Designing a nanobody against a lancelet THD domain-containing protein

A tyrosine, with its flat aromatic ring and hydrogen-bonding hydroxyl, offers a binding partner two kinds of chemistry at once. Several lay along the strands of this target, a THD domain-containing protein from Branchiostoma floridae.

The target sequence, possibly a single domain of that protein, was: MRHKRGHLIIPTDGLYFIYSQLYYRFLNPKQTQSKTYQLIHYTFKQNSYPKPLQIMKSARNTCWSKNVEFGLYTSYQGGVFRLQRGDKIWVAVSNMSMVCLEETSSYFGAFMI

The starting binder, a nanobody (VHH), was: QVQLVESGGGLVQAGDSLRLSCAASGLDFSTLFMGWFRQAPGREREFVASIFPNGGPTYGTDSVKGRFAISRDNAKNTMYLQMNSLKPEDTAVYYCAAGPAKGFYFSDLYWGQGTQVTVSS

All structures and binding outcomes here came from computational prediction, and none was measured. Residues were numbered sequentially along each chain, without an antibody numbering scheme. A script chose the substitutions, and each trial was compared with the baseline, meaning the best design up to that point. The starting nanobody could not be placed on the target with confidence.

Trial 1, Y59H+K102R, left predicted binding about the same. It put a smaller ring in the binder's CDR2 loop and exchanged one positive side chain for another in CDR3. Neither design had a dependable placement from which to read contacts, and the starting sequence remained the baseline.

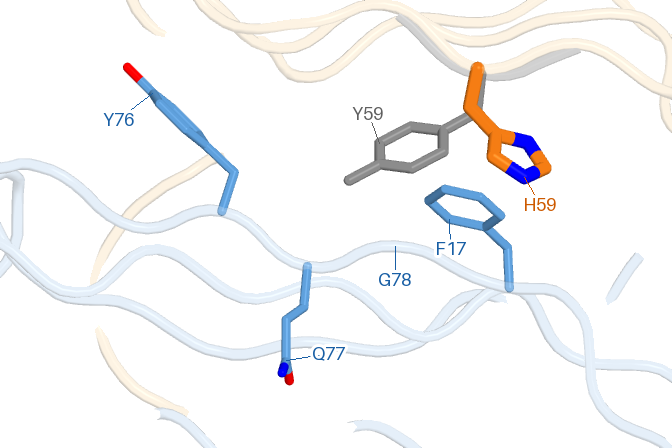
Binder substitution Y59H is shown with the old side chain in gray, the new one in orange, and target residues F17, Y76, Q77 and G78 in blue. Dashes in these pictures mark polar contacts in a single prediction; the discussion ignores those that don't recur across predictions.

In trial 2, F33E was predicted to diminish binding. A hydrophobic ring in CDR1 became a negatively charged side chain. The position may have tolerated that charge poorly, but no reliable contacts were available to support the idea.

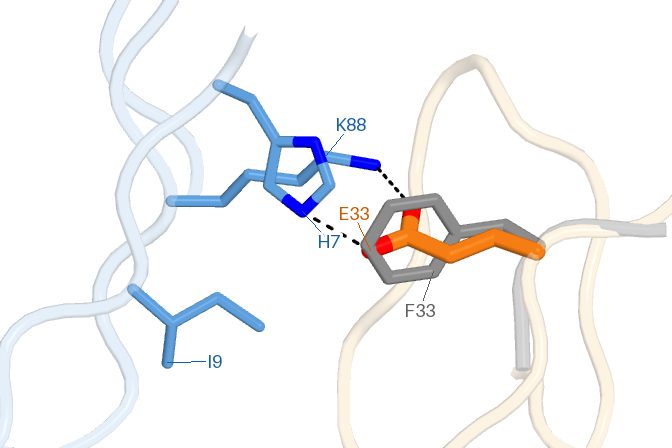
F33E is shown with target H7, I9 and K88, with the old binder laid onto the new pose.

Trial 3 combined F33W+G56S, and the predicted effect was negative. The CDR1 ring grew larger, while a flexible CDR2 glycine gained a small polar side chain. The binder's position stayed uncertain, and the two effects could not be separated.

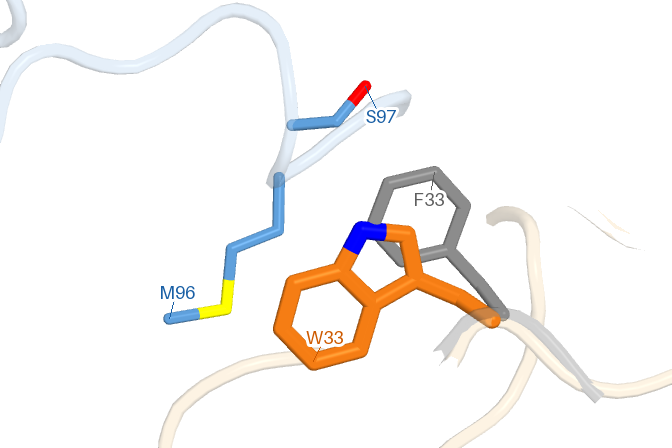
F33W appears with target M96 and S97, with the earlier binder superimposed on the new pose.

P53L+Y105L, in trial 4, was predicted to destabilize the complex. Leucine replaced both a backbone-restraining proline in CDR2 and an aromatic residue in CDR3. Either a looser loop or the missing ring could have mattered, though the model was too uncertain to say.

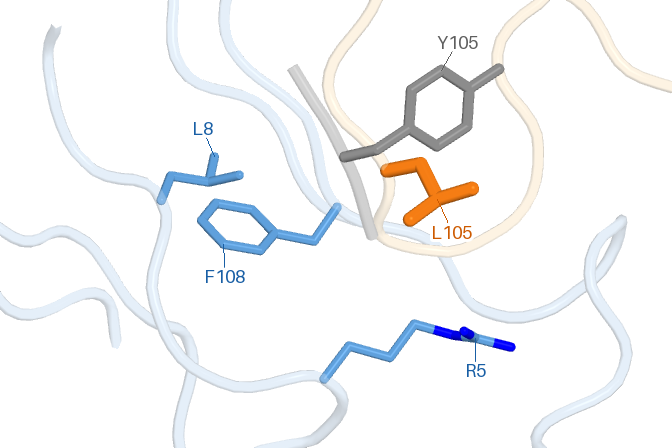
Y105L is drawn with target R5, L8 and F108.

Trial 5, F33K+Y59Q, had a negative predicted effect. Aromatic rings in CDR1 and CDR2 gave way to flexible side chains, one charged and one neutral but polar. Such groups are generally harder to bury, but no trustworthy interface emerged to show whether that applied.

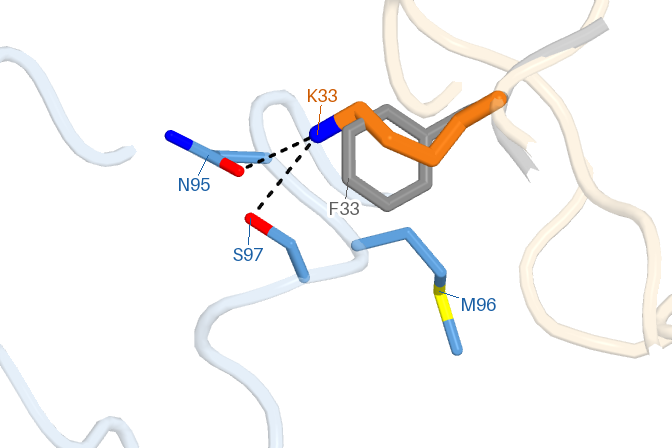
F33K is shown with target N95, M96 and S97, with the old binder overlaid on the new pose.

For trial 6, F52L+F104L was predicted to diminish binding. Both substitutions, in CDR2 and CDR3 respectively, kept hydrophobic character while trading a flat ring for a smaller branched group. Shape or size may therefore have mattered at one or both positions, although the placement remained unresolved.

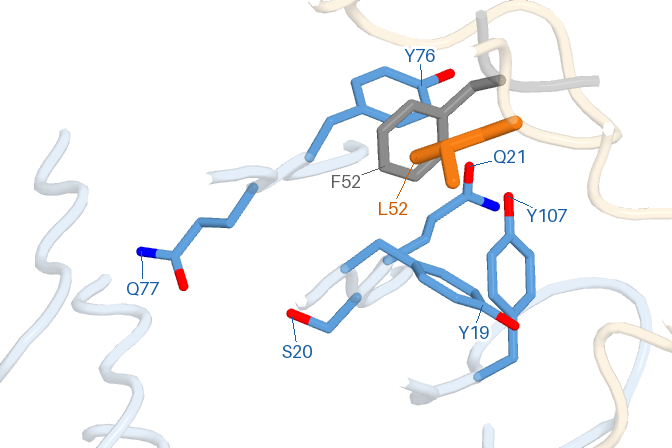
F52L appears with target Y19, S20, Q21, Y76, Q77 and Y107.

Trial 7 introduced F33H+F106P and was predicted to destabilize the complex. Histidine made the CDR1 ring more polar. Proline in CDR3 removed both a ring and the backbone's ability to donate a hydrogen bond there. Without credible contacts, neither could be singled out.

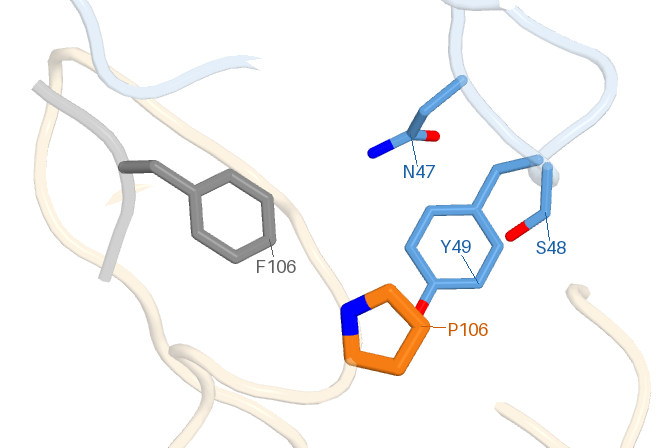
F106P is drawn with target N47, S48 and Y49, with the old binder laid onto the new pose.

With F52Y alone, in trial 8, the predicted effect was negative. The only addition was a hydroxyl at the tip of the CDR2 ring. This suggested little tolerance for extra length or polarity, an inference made without a reliable structure.

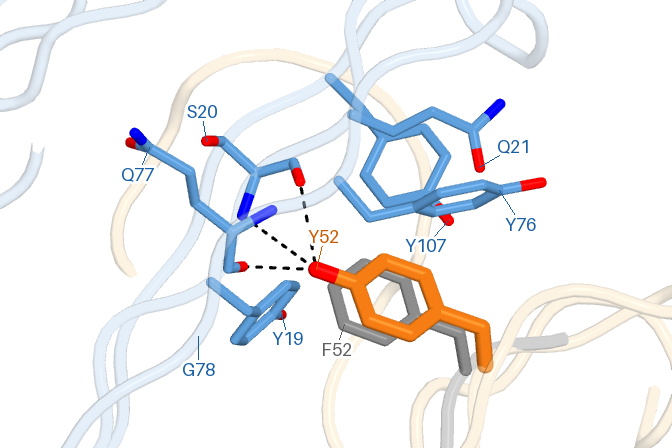
F52Y is shown among target Y19, S20, Q21, Y76, Q77, G78 and Y107.

G103A, in trial 9, was predicted to diminish binding. Glycine fits tight spaces and adopts backbone angles that other residues resist, so even a methyl group might have disturbed CDR3. The uncertain model could not confirm this.

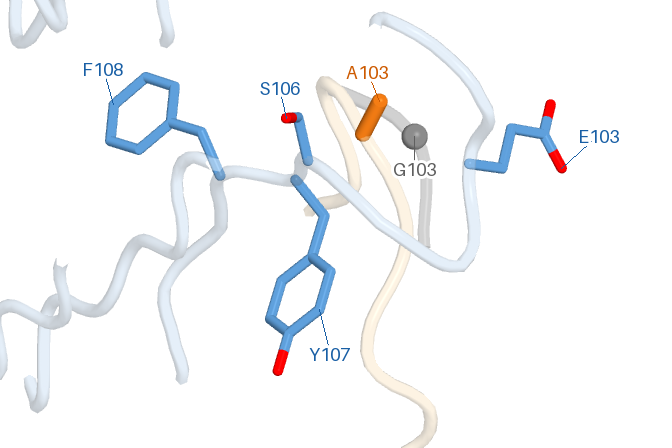
G103A appears with target E103, S106, Y107 and F108.

Trial 10, F52R, was predicted to destabilize the complex. A long, positively charged side chain replaced the CDR2 ring, again with no settled placement. Taken with the tyrosine and leucine variants, it suggested that this position preferred a plain, nonpolar aromatic ring.

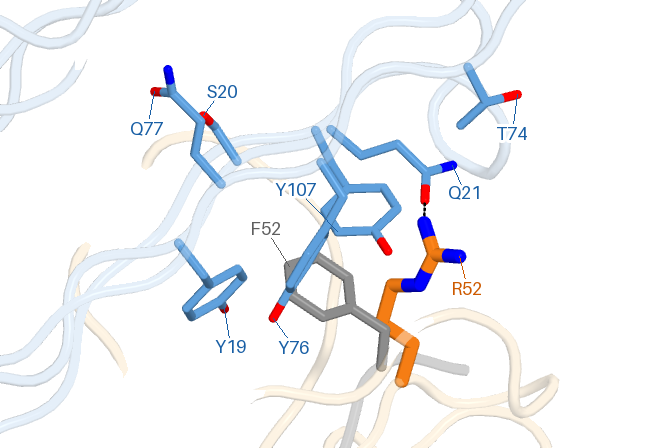
F52R is drawn with target Y19, S20, Q21, T74, Y76, Q77 and Y107.

Trial 11 paired F33L+L109P, with a negative predicted effect. The CDR1 side chain became smaller while staying hydrophobic, and proline constrained the backbone near the end of CDR3. No dependable contacts showed which substitution was responsible.

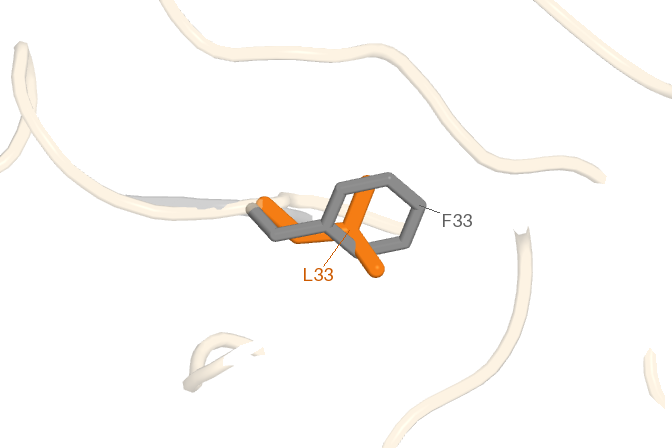
F33L is shown with the old binder overlaid on the new pose and no target residue close enough to draw.

In trial 12, F52P was predicted to diminish binding. Proline removed the aromatic ring and restricted the CDR2 backbone, and either could have been costly. The placement was still doubtful, and with no substitution yet kept, the starting sequence remained the baseline.

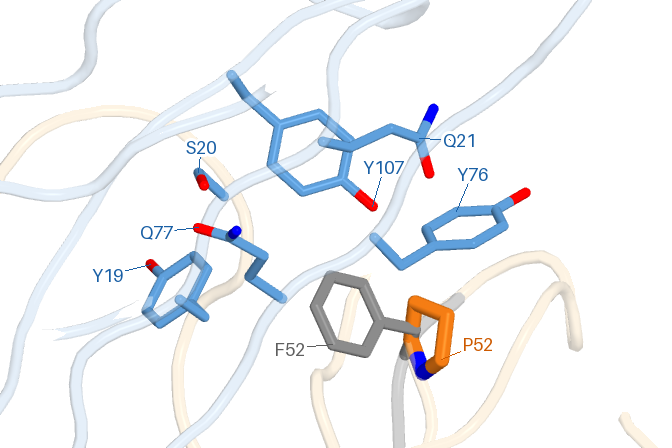
F52P appears with target Y19, S20, Q21, Y76, Q77 and Y107.

Trial 13, T58I, was predicted to boost binding greatly. Where the threonine design had no reliable placement, the new CDR2 isoleucine rested against target strand residues Y76, Q77 and G78. Both amino acids branch close to the backbone, but isoleucine is larger and lacks the hydroxyl. It plausibly suited a patch formed by a tyrosine and the backbone left accessible by a glycine. T58I was carried forward as the new baseline.

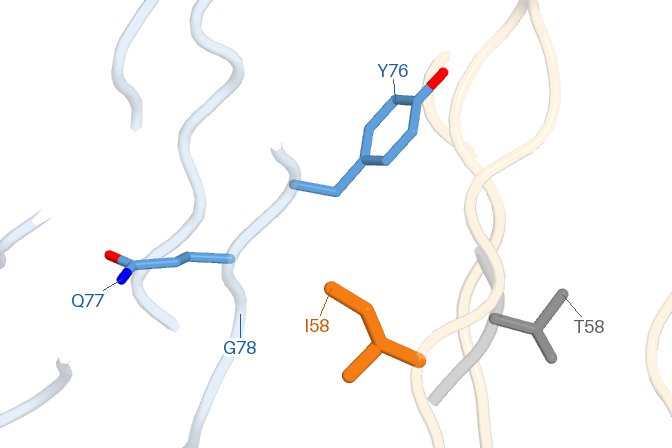
T58I is shown with target Y76, Q77 and G78.

For K102G, in trial 14, the predicted effect was about neutral. The CDR3 lysine had lain against target E103 and T104, whereas glycine only grazed target Y19 and Y107. A backbone hydrogen bond between binder G103 and target E103 also disappeared. These contacts apparently contributed little overall, or their loss was offset by a freer loop. The baseline kept its lysine.

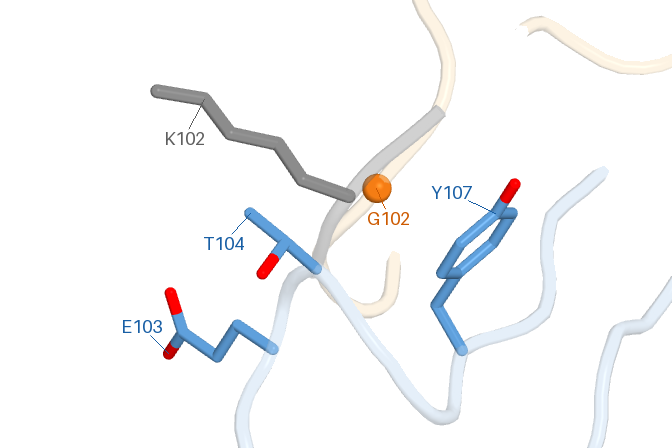
K102G is drawn with target E103, T104 and Y107.

Trial 15, S50I+G103M, was predicted to destabilize the complex severely. In CDR2, isoleucine packed against target F17, which serine had only brushed. In CDR3, glycine had formed backbone hydrogen bonds with target E103 and F108, while methionine instead leaned on target S106 and Y107. Binder F104 gained a backbone hydrogen bond with target F108, but binder F52 lost its packing against target S20, and binder K102 lost its packing against target E103 and T104.

Since alanine at binder position 103 had also been unfavorable, a side chain there may have distorted the loop, although S50I could have shared the cost. The pair was discarded, a reminder that new contacts need not make up for displaced ones.

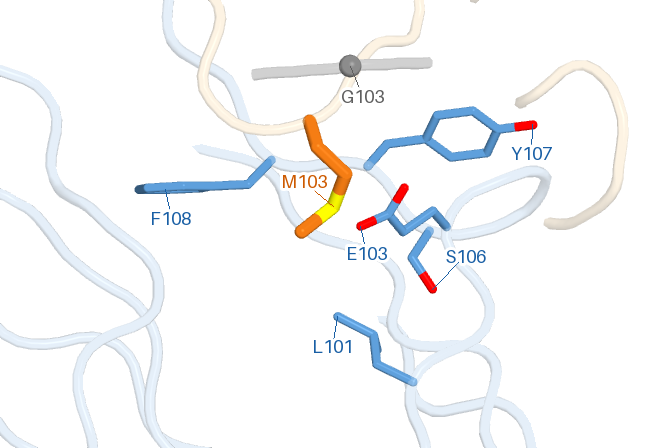
G103M appears with target L101, E103, S106, Y107 and F108.

N54D+F104V, in trial 16, was predicted to stabilize the complex. The CDR2 asparagine had scarcely reached target Y76, whereas aspartate packed against it and formed a hydrogen bond, in keeping with a carboxylate's strength as an acceptor. In CDR3, phenylalanine had rested on target F108, while the smaller valine made only glancing contact with target Y19, F108 and G109.

Neighboring contacts shifted too. The backbone of binder A101 gained a hydrogen bond to target Y19, binder K102 traded packing against target E103 for Y107, and binder G103 lost its backbone bonds with target E103 and F108. The benefit could have come from the aspartate, the resettled CDR3, or both. Both substitutions joined T58I in the baseline.

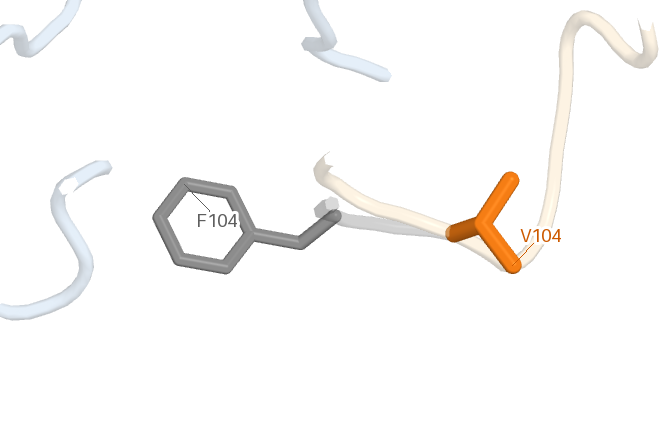
F104V is shown with the old binder laid onto the new pose and no target residue near enough to draw.

Trial 17 made F33L alone, and the predicted effect was positive. The CDR1 phenylalanine had contacted target F17, Y19 and F111, and leucine kept F17 and Y19. Binder P100 took up packing against target F111, while binder F106 gained a backbone hydrogen bond with target A110 and contact with target M112. Packing was lost between binder K102 and target T104, and between binder W111 and target I113.

The smaller hydrophobic side chain may have let CDR3 settle closer to the target strand. The same substitution had been unfavorable alongside L109P in trial 11, which pointed to the proline or the different baseline as the cause there. F33L was kept.

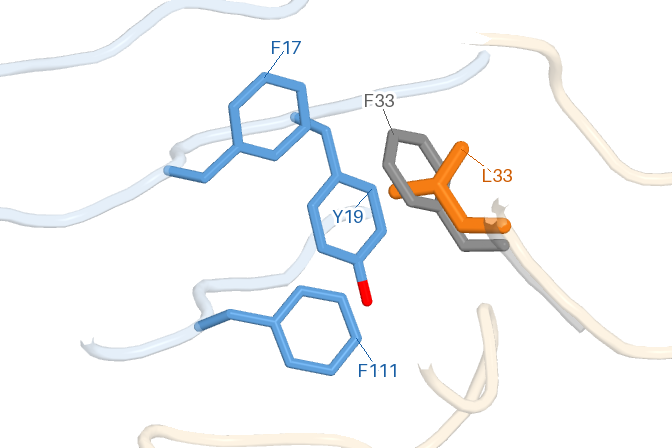
F33L is drawn with target F17, Y19 and F111.

The best design overall was F33L+N54D+T58I+F104V. It had a confidently modelled interface, and together its substitutions were predicted to boost binding greatly over the start.

Its sequence was: QVQLVESGGGLVQAGDSLRLSCAASGLDFSTLLMGWFRQAPGREREFVASIFPDGGPIYGTDSVKGRFAISRDNAKNTMYLQMNSLKPEDTAVYYCAAGPAKGVYFSDLYWGQGTQVTVSS

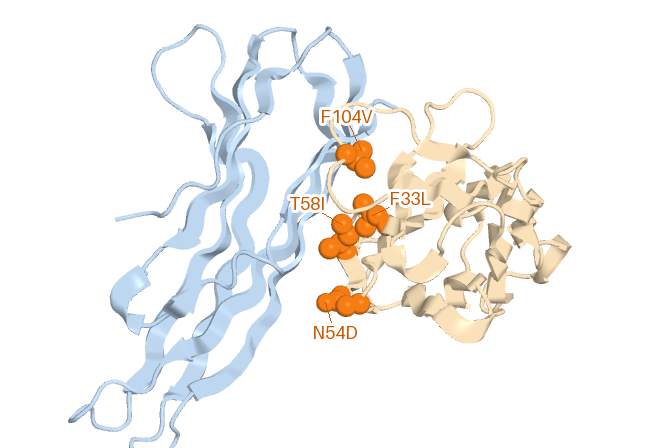
The whole final complex is shown with the target in pale blue, the binder in pale orange, and the side chains that differ from the start as orange spheres.

The predictions favored a binder that covered the target's aromatic-rich strands with hydrophobic side chains, supported by hydrogen bonds. In CDR2, the clearest preference was for nonpolar, branched I58 against target Y76, Q77 and G78. Binder F52 supplied a plain aromatic ring among target Y19, S20, Q21, Y76 and Y107. Binder D54 offered an acceptor to target Y76, although it was tested only together with the smaller V104. In CDR1, medium-sized, hydrophobic L33 suited target F17 and Y19. The framework extended the nonpolar surface, with binder F37 on target V80 and I113, and binder F47 on target F17 and V80.

In CDR3, the favored design set the ring of F106 among target L8, I9, I10, P11, Y16, A110 and M112. Binder Y105 met target L8, and binder P100 and L109 met target F111. The backbones of binder A101, F106 and S107 hydrogen-bonded to target Y19, A110 and M112, respectively. Binder K102 reached target Y107 and the backbone of target T104, though its side chain had been dispensable in an earlier baseline.

The predictions disfavored glutamate at binder position 33, tyrosine, arginine or proline at 52, and alanine at 103, each tested alone before the binder had a reliable placement. Prolines at 106 and 109, and added bulk at 50 and 103, also looked best avoided, with the caution that those prolines, S50I and G103M were each tried only as part of a pair.